Mutating a nanobody against a beetle acyl-CoA-binding protein

Target, acyl-CoA-binding protein homolog isoform X1 from Onthophagus taurus (possibly a single domain): MEQVRKSYIYKFQEACDRAKKFIKRPPDNELLELYSYYKQAVVGDVNIPKPNDPKGKAKWEAWNSRKGILQPLAKEKYVQIVHNLAPKYEK

Starting nanobody: QVQLQESGGGLVQAGGSLRLSCAASGSTFSSNNFGWYRQAPGKEREFVATINVASGTLYADSVKGRFTISRDNAKNTVYLQMNSLKPEDTAVYYCAVSDWPLGLLLDDPDYWGQGTQVTVSS

Modelled complex:
């Protein structure tokens, strides 16, 4: 329990640290996918009302599409996506 | 919790230069990405520049080649050097930071400074 929890917490934190070093802007669909899993991983299910502005709506819709995914699985998905995207955007 | 304080704004003639500073406190500065945003009267806030933990930078097209973002981890300070200023650059400039590293690219910063006014006269 505790050991398994700490293992995926380290992987998630490493992915967050790696994303900090992106030097190219991913397109919106990739950013929104990362955003959605990040919010699901850190917060859980969407907990705010849908915003009225277009950018806020897109973020909310992406996050809401992950509703029901448990936080450990959302962290694992975020890790996988960062791993796949980082070679394109960190150089 | 991060606190951000901008300084260095003022009135400047078109073609002139200003250097904005953003002092950060309350968290580990070297582990955060930082950005500058601006808001002109009657307009929405817009992205200006970001600097990541490895000093990699991104700029809005409207300022590329004229503005330079930099950081000094020893002083916990982020800078925006603004050259070749135009009246269109007139705005309140805000320093920002986000818990999610890419949040600045989605206009989703978690913490803002109070802003510093930049006025460029023709």
């Amino acid at each position: 329990m505790e050991q398994v929890r700490k293992s995926y917490i380290y992987k998630f934190q490493e992915a967050c640290d790696r994303a900090k070093k992106f030097i190219k802007r991913p397109p919106d669909n990739e950013l929104l996918e990362l955003y959605s899993y990040y919010k699901q991983a850190v917060v859980g299910d969407v907990n705010i009302p849908k915003p009225n502005d277009p950018k806020g709506k897109a973020k909310w819709e992406a996050w809401n599409s992950r509703k029901g995914i448990l936080q450990p699985l959302a962290k694992e998905k975020y890790v996988q996506i960062v791993h796949n995207l980082a070679p394109k955007y960190e150089k | 919790q991060v606190q951000l304080q901008e300084s260095g704004g003022g009135l400047v003639q078109a073609g002139g230069s200003l250097r904005l500073s953003c002092a950060a406190s309350g968290s580990t500065f070297s582990s955060n990405n930082f950005g500058w945003y601006r808001q002109a009267p009657g307009k929405e806030r817009e992205f200006v520049a970001t600097i990541n933990v490895a000093s990699g930078t991104l700029y809005a097209d409207s300022v590329k080649g004229r503005f330079t973002i930099s950081r000094d981890n020893a002083k916990n300070t982020v800078y925006l050097q603004m050259n070749s200023l135009k009246p269109e650059d007139t705005a309140v400039y805000y320093c920002a930071v986000s818990d999610w590293p890419l949040g600045l690219l989605l206009d989703d910063p978690d913490y803002w400074g109070q802003g510093t006014q930049v006025t460029v006269s023709s």

The site on the target was largely helical. It included a lysine-rich stretch from K20 through the loop residues K24 and R25, a hydrophobic patch around L31, L34, Y35 and Y38, and the lysines K55 and K59. The nanobody's CDR1 and CDR2 loops met the lysine-rich stretch, while CDR3 reached from there across the patch to K55 and K59. Residues are numbered sequentially along each chain, not by an antibody scheme. All structures and binding effects described here were predicted, not measured. Each variant was made from the running best, initially the starting nanobody, and compared with it.

The first variant was P101D, at a CDR3 proline that rested against the target's A19 and K20. Computed binding went down sharply, and the nanobody could not be placed reliably on the target. Aspartate might seem a good partner for a lysine, but it probably cost both a nonpolar contact and the backbone restraint that proline gives a loop.

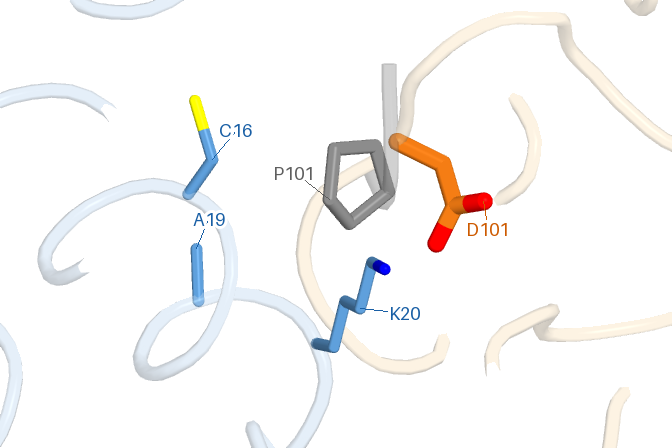
P101D near target C16, A19 and K20, with the variant laid onto the earlier pose; in the close-ups the old side chain is gray, the new one orange and the target's residues blue. Each close-up shows one of several predicted models, with close polar atoms joined by dashes; the description keeps to bonds found in a majority of the models.

W100M+L106W changed two hydrophobic residues in CDR3. W100 lay against the target's L34, Y35 and Y38 and hydrogen-bonded to its Y78, while L106 touched target L31, Y35 and K59. The variant ranked worse. M100 contacted target Y35 and K59, and W106 sat over by target I23 and K24. The binder's P101 lost its contact with K20, and its L105 no longer lay against R25 and L31. Moving the large ring along the loop seemed to disturb how CDR3 settled, although neither mutation could be blamed alone.

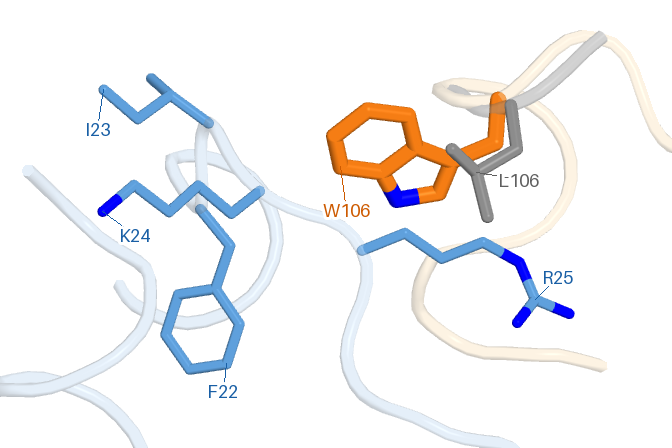
L106W with target F22, I23, K24 and R25, the old binder laid onto the new pose.

D107T replaced a CDR3 aspartate that formed a salt bridge with the target's K55. Predicted binding was reduced. The nanobody adopted a different pose, in which T107 only grazed target R25. The lost charge pair was one possible cause, and another was that threonine, which branches next to the backbone, did not suit the loop's shape here.

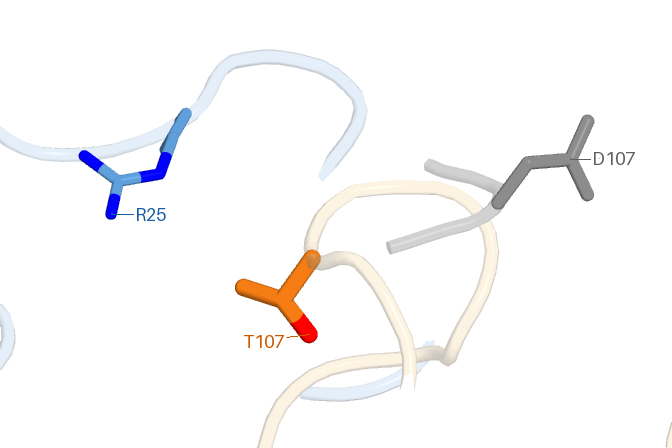
D107T with target R25, the old binder laid onto the new pose.

D107Y put an aromatic ring in place of the same partner of target K55. This variant was predicted to bind more weakly. No dependable pose emerged, so there were no new contacts to inspect, but a side chain this large may have been hard to accommodate. The starting nanobody remained the running best.

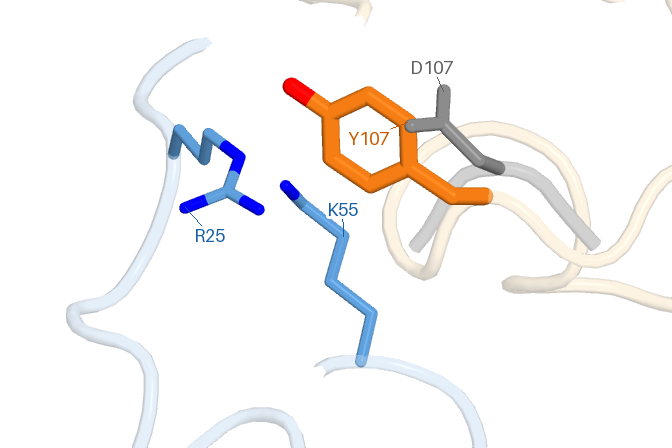
D107Y with target R25 and K55.

S31P+D108I altered both ends of the interface. The backbone of S31 in CDR1 hydrogen-bonded to the target's K20, and D108 in CDR3 made a salt bridge with target K59. The pair ranked far worse, and its placement on the target was uncertain. Proline could have distorted the CDR1 backbone, and isoleucine cannot pair with a lysine's charge, so either might have been responsible.

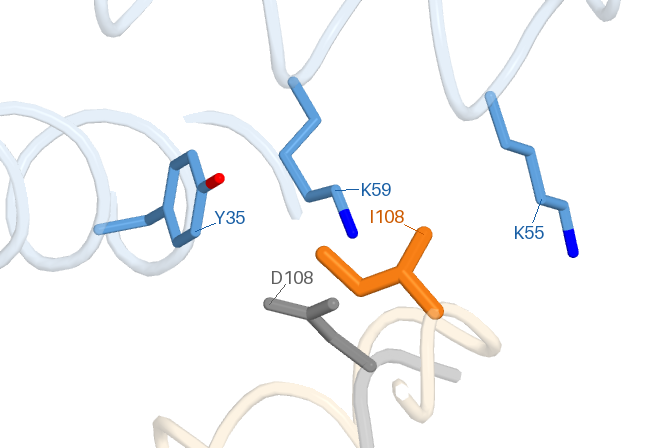
D108I with target Y35, K55 and K59.

P101F returned to the proline beside target A19 and K20, this time with a large nonpolar replacement. Computed binding went down. F101 kept the contact with K20 but not with A19, and the binder's S31 and N33 both lost their hydrogen bonds to K20. New contacts, from binder N52 to target K20 and from the binder's D107 backbone to target K59, did not make up the difference. Taken with P101D, this suggested that proline's compact ring mattered more than hydrophobicity alone.

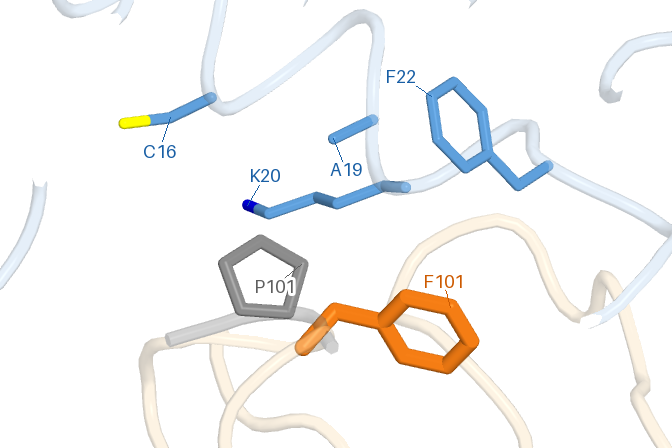
P101F with target C16, A19, K20 and F22.

W100M+L105Q+L106G reworked the hydrophobic face of CDR3. W100 covered target L34, Y35 and Y38, L105 lay against target R25 and L31 with a backbone hydrogen bond to R25, and L106 met target L31, Y35 and K59. The variant was predicted to bind more weakly. The pose shifted, M100 touched Y35 and K59, and neither Q105 nor G106 held a lasting contact. Binder D99 gained salt bridges with target K39 and K59, while binder N33 and N52 lost hydrogen bonds to the backbone of target K20 and K21. The new charge pairs apparently could not offset these losses and the uncovering of the patch around L31.

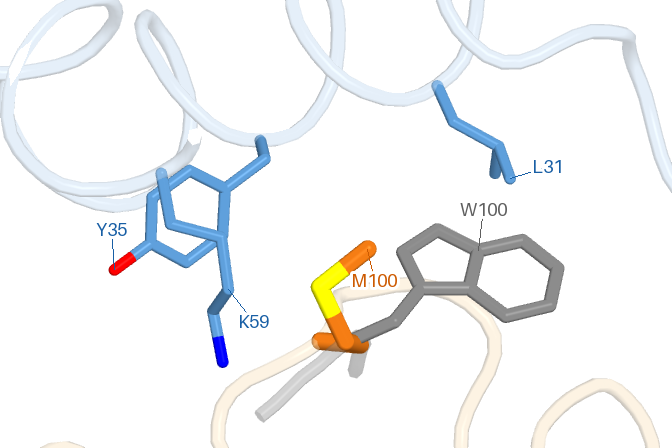
W100M with target L31, Y35 and K59, the old binder laid onto the new pose.

D99E+D107G lengthened one CDR3 aspartate and removed the side chain of another. D99 had only brushed the target's Y38, whereas D107 held the salt bridge to target K55. Predicted binding was improved, and this variant became the running best. E99 still just brushed Y38, G107 was in marginal contact with K55, and binder L106 now also reached target L32. The salt bridge was therefore dispensable, at least in this combination. Glycine may have let the loop settle more closely, which would make shape a likelier explanation than charge for the earlier threonine and tyrosine results.

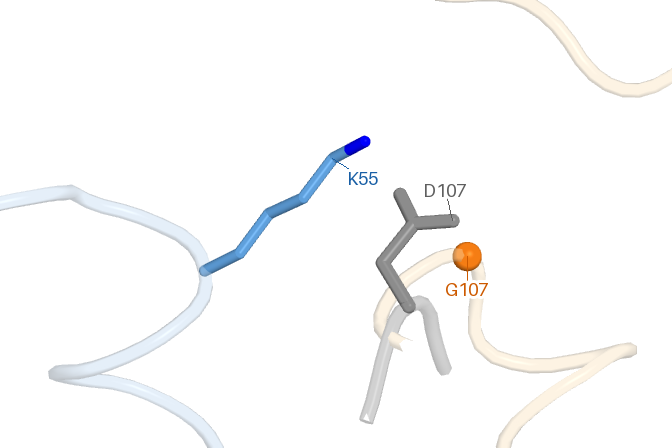
D107G with target K55.

N33W enlarged a CDR1 residue that lay against the target's K20 and hydrogen-bonded to its backbone. It ranked worse than the running best. W33 kept both interactions and added a contact with target F22, and binder L102 gained one with target L34. However, the binder's N52 and V53 lost their hold on target K21, including the hydrogen bond from N52. The large ring seemed to gain its own contact at the expense of CDR2.

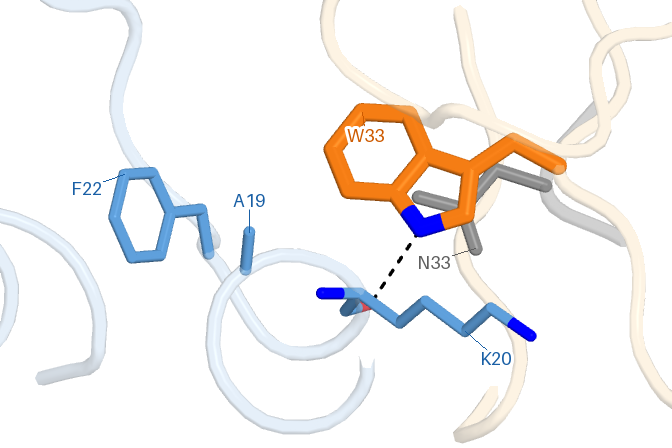
N33W with target A19, K20 and F22.

N33E+A54E+W100S touched all three loops. N33 was the partner of target K20, A54 in CDR2 made no persistent contact, and W100 spanned target L31, L34, Y35 and Y38 and hydrogen-bonded to Y78. Computed binding went up, and all three mutations were carried into the new running best. E33 lay against K20 without the former hydrogen bond, E54 formed a salt bridge with target K21 as binder V53 lost contact with it, and S100 touched only Y38. Binder P101 gained contacts with target C16 and Y38, and binder N52 with K20. Added negative charge plausibly suited the lysine-rich stretch, and the smaller residue at 100 may have let the proline move in, but the contributions could not be separated.

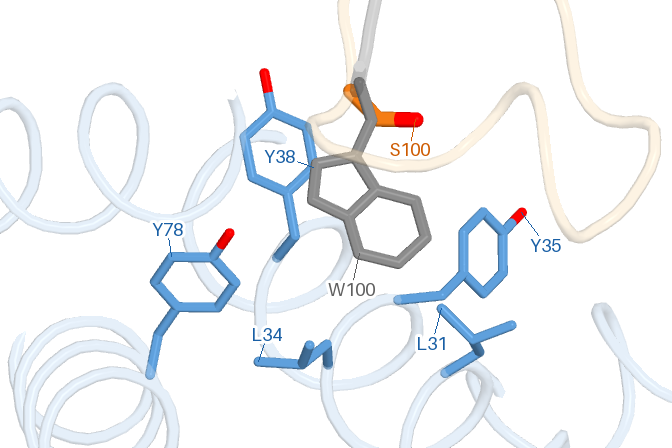
W100S with target L31, L34, Y35, Y38 and Y78.

N52R introduced a long, positive side chain at a CDR2 position that sat against the target's K20. Predicted binding was greatly reduced, and no reliable complex was obtained. Arginine probably brought both excess bulk and repulsion to a spot flanked by target K20 and K21.

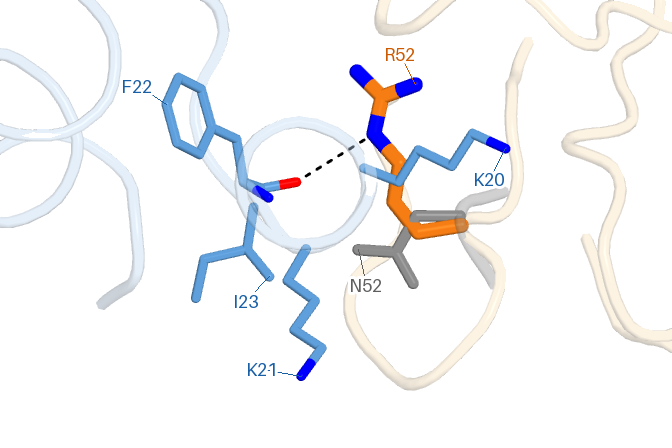
N52R with target K20, K21, F22 and I23.

E99D restored the original aspartate where the glutamate made only slight contact with target Y38. The variant was predicted to bind more tightly and became the running best. D99 now made a backbone hydrogen bond with Y38, so the shorter side chain may have helped indirectly by letting the loop sit better. This also hinted that the earlier gain from D99E+D107G came from the glycine, although the surrounding sequence had changed since.

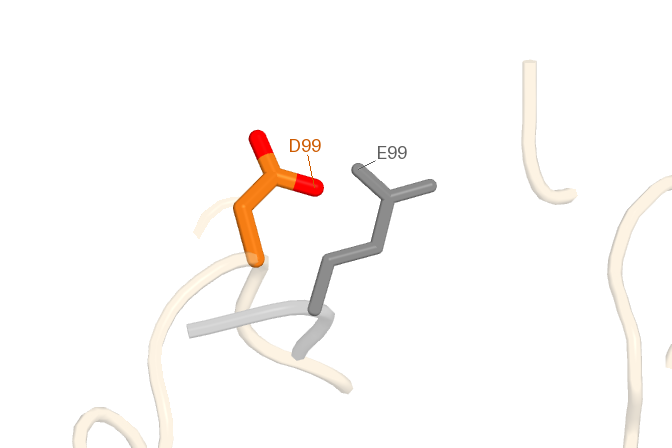
E99D, with no target residue close enough to be drawn.

E33D+E54A+S100W shortened the glutamate against target K20, removed the salt bridge to target K21 and put tryptophan back in place of the serine beside target Y38. It ranked far worse. The pose changed, and although W100 again covered target L31, L34, Y35 and Y38, neither D33 nor A54 stayed in contact with the target. Broad coverage of the hydrophobic patch did not appear to compensate for releasing the lysines, though no single mutation was isolated.

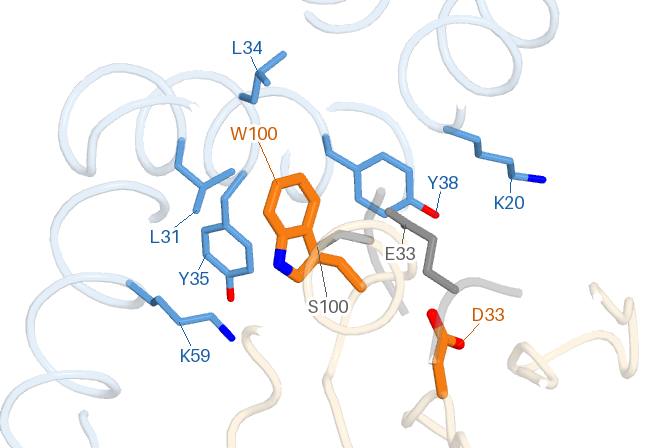
S100W and E33D with target K20, L31, L34, Y35, Y38 and K59.

V53Y+S100A changed the CDR2 valine that rested on target K20 and the serine that touched target Y38. Computed binding fell steeply. A100 still met Y38, but Y53 hardly reached K20, and target K21 lost both its backbone hydrogen bond with binder N52 and its salt bridge with binder E54. Those losses suggested that tyrosine had unseated CDR2, although removing the serine hydroxyl could also have contributed.

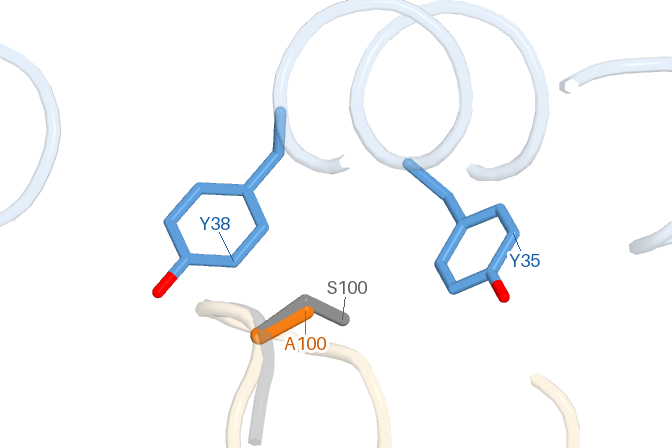
S100A with target Y35 and Y38.

N52E+D108H replaced two polar residues. In the running best, N52 lay against target K20 and hydrogen-bonded to the backbone of target K21 and F22. D108 held target K59 through a salt bridge and a backbone hydrogen bond, but also sat near the like-charged target D53. The variant was predicted to bind far more weakly, with no trustworthy pose. Glutamate lacks the amide with which asparagine can donate hydrogen bonds, and a mostly neutral histidine would give up the salt bridge. Either loss might have outweighed any relief of repulsion from D53.

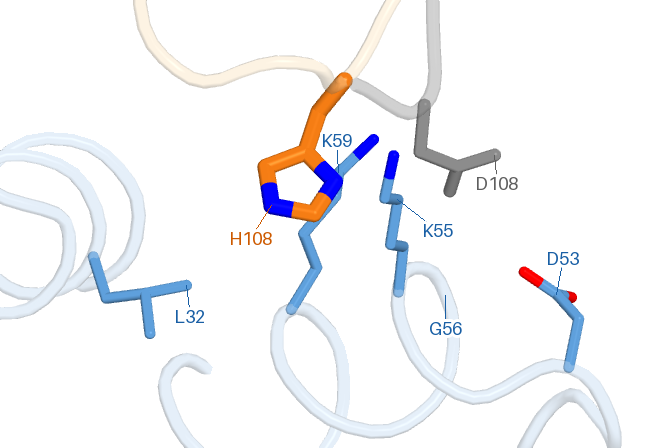
D108H with target L32, D53, K55, G56 and K59, the variant laid onto the earlier pose.

S31Q+G107Y enlarged two small residues: the serine whose backbone bonded to target K20, and the glycine at the fringe of target K55. Predicted binding was much reduced, and the nanobody's position was again unresolved. Tyrosine at 107 had already fared poorly on its own, making it a reasonable suspect, but an effect of the glutamine could not be excluded.

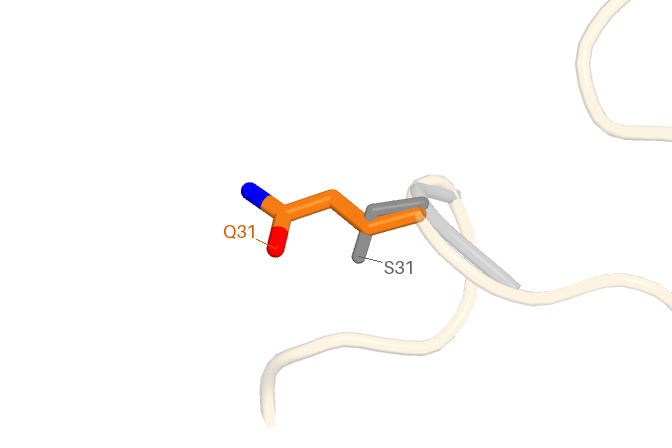
S31Q with the variant laid onto the earlier pose and no target residue close enough to be drawn.

S100V swapped the serine beside target Y38 for a branched, nonpolar residue. The variant ranked far worse. V100 touched target Y35 as well as Y38, but binder D99 lost its backbone hydrogen bond with Y38. Branching or the missing hydroxyl may have upset the local backbone, though these contacts only partly explained so large a drop.

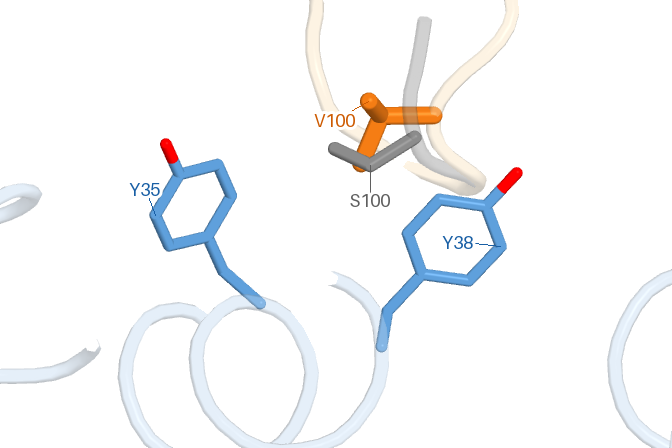
S100V with target Y35 and Y38.

The best design overall was the one reached with E99D, which differed from the start by N33E+A54E+W100S+D107G. It ranked far better than the starting nanobody, and its interface was predicted with confidence.

Final nanobody: QVQLQESGGGLVQAGGSLRLSCAASGSTFSSNEFGWYRQAPGKEREFVATINVESGTLYADSVKGRFTISRDNAKNTVYLQMNSLKPEDTAVYYCAVSDSPLGLLLGDPDYWGQGTQVTVSS

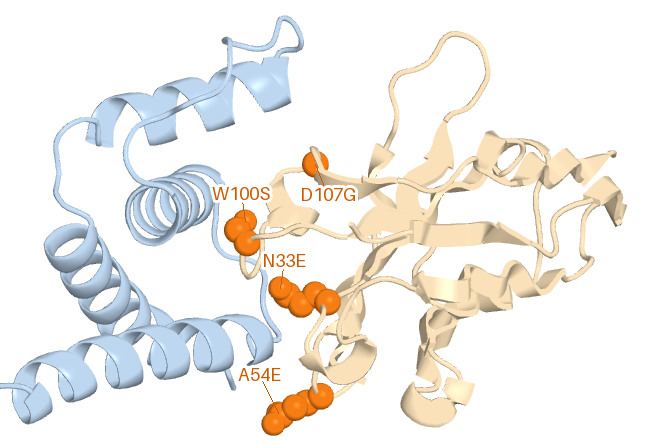
The whole final complex, with the target pale blue, the binder pale orange and the side chains that differ from the start shown as orange spheres.

Against the target's K20 and K21, the predictions favored a binder with acidic residues and modest bulk. E33 lay against K20 and E54 paired with K21, a combination that arrived together with S100. Around them, the binder's S31 backbone bonded to K20, V53 rested on it, and N52 supplied an amide for the backbone of target K21 and F22. Tryptophan at 33 and arginine at 52 were disfavored on their own, and tyrosine at 53 and glutamate at 52 appeared only in pairs that ranked far worse.

In CDR3, the predictions favored aspartate over glutamate at 99, serine over valine at 100 and proline at 101, all near target Y38, with glycine at 107. The binder's leucines at 102, 105 and 106 covered the patch around target L31, L58 in CDR2 met the target's I23 to R25 loop, and D108 paired with target K59. These were features of the best model that were never tested singly. The changes to avoid were threonine or tyrosine at 107, replacement of the proline, and added bulk that gained a local contact while costing neighboring residues their hydrogen bonds.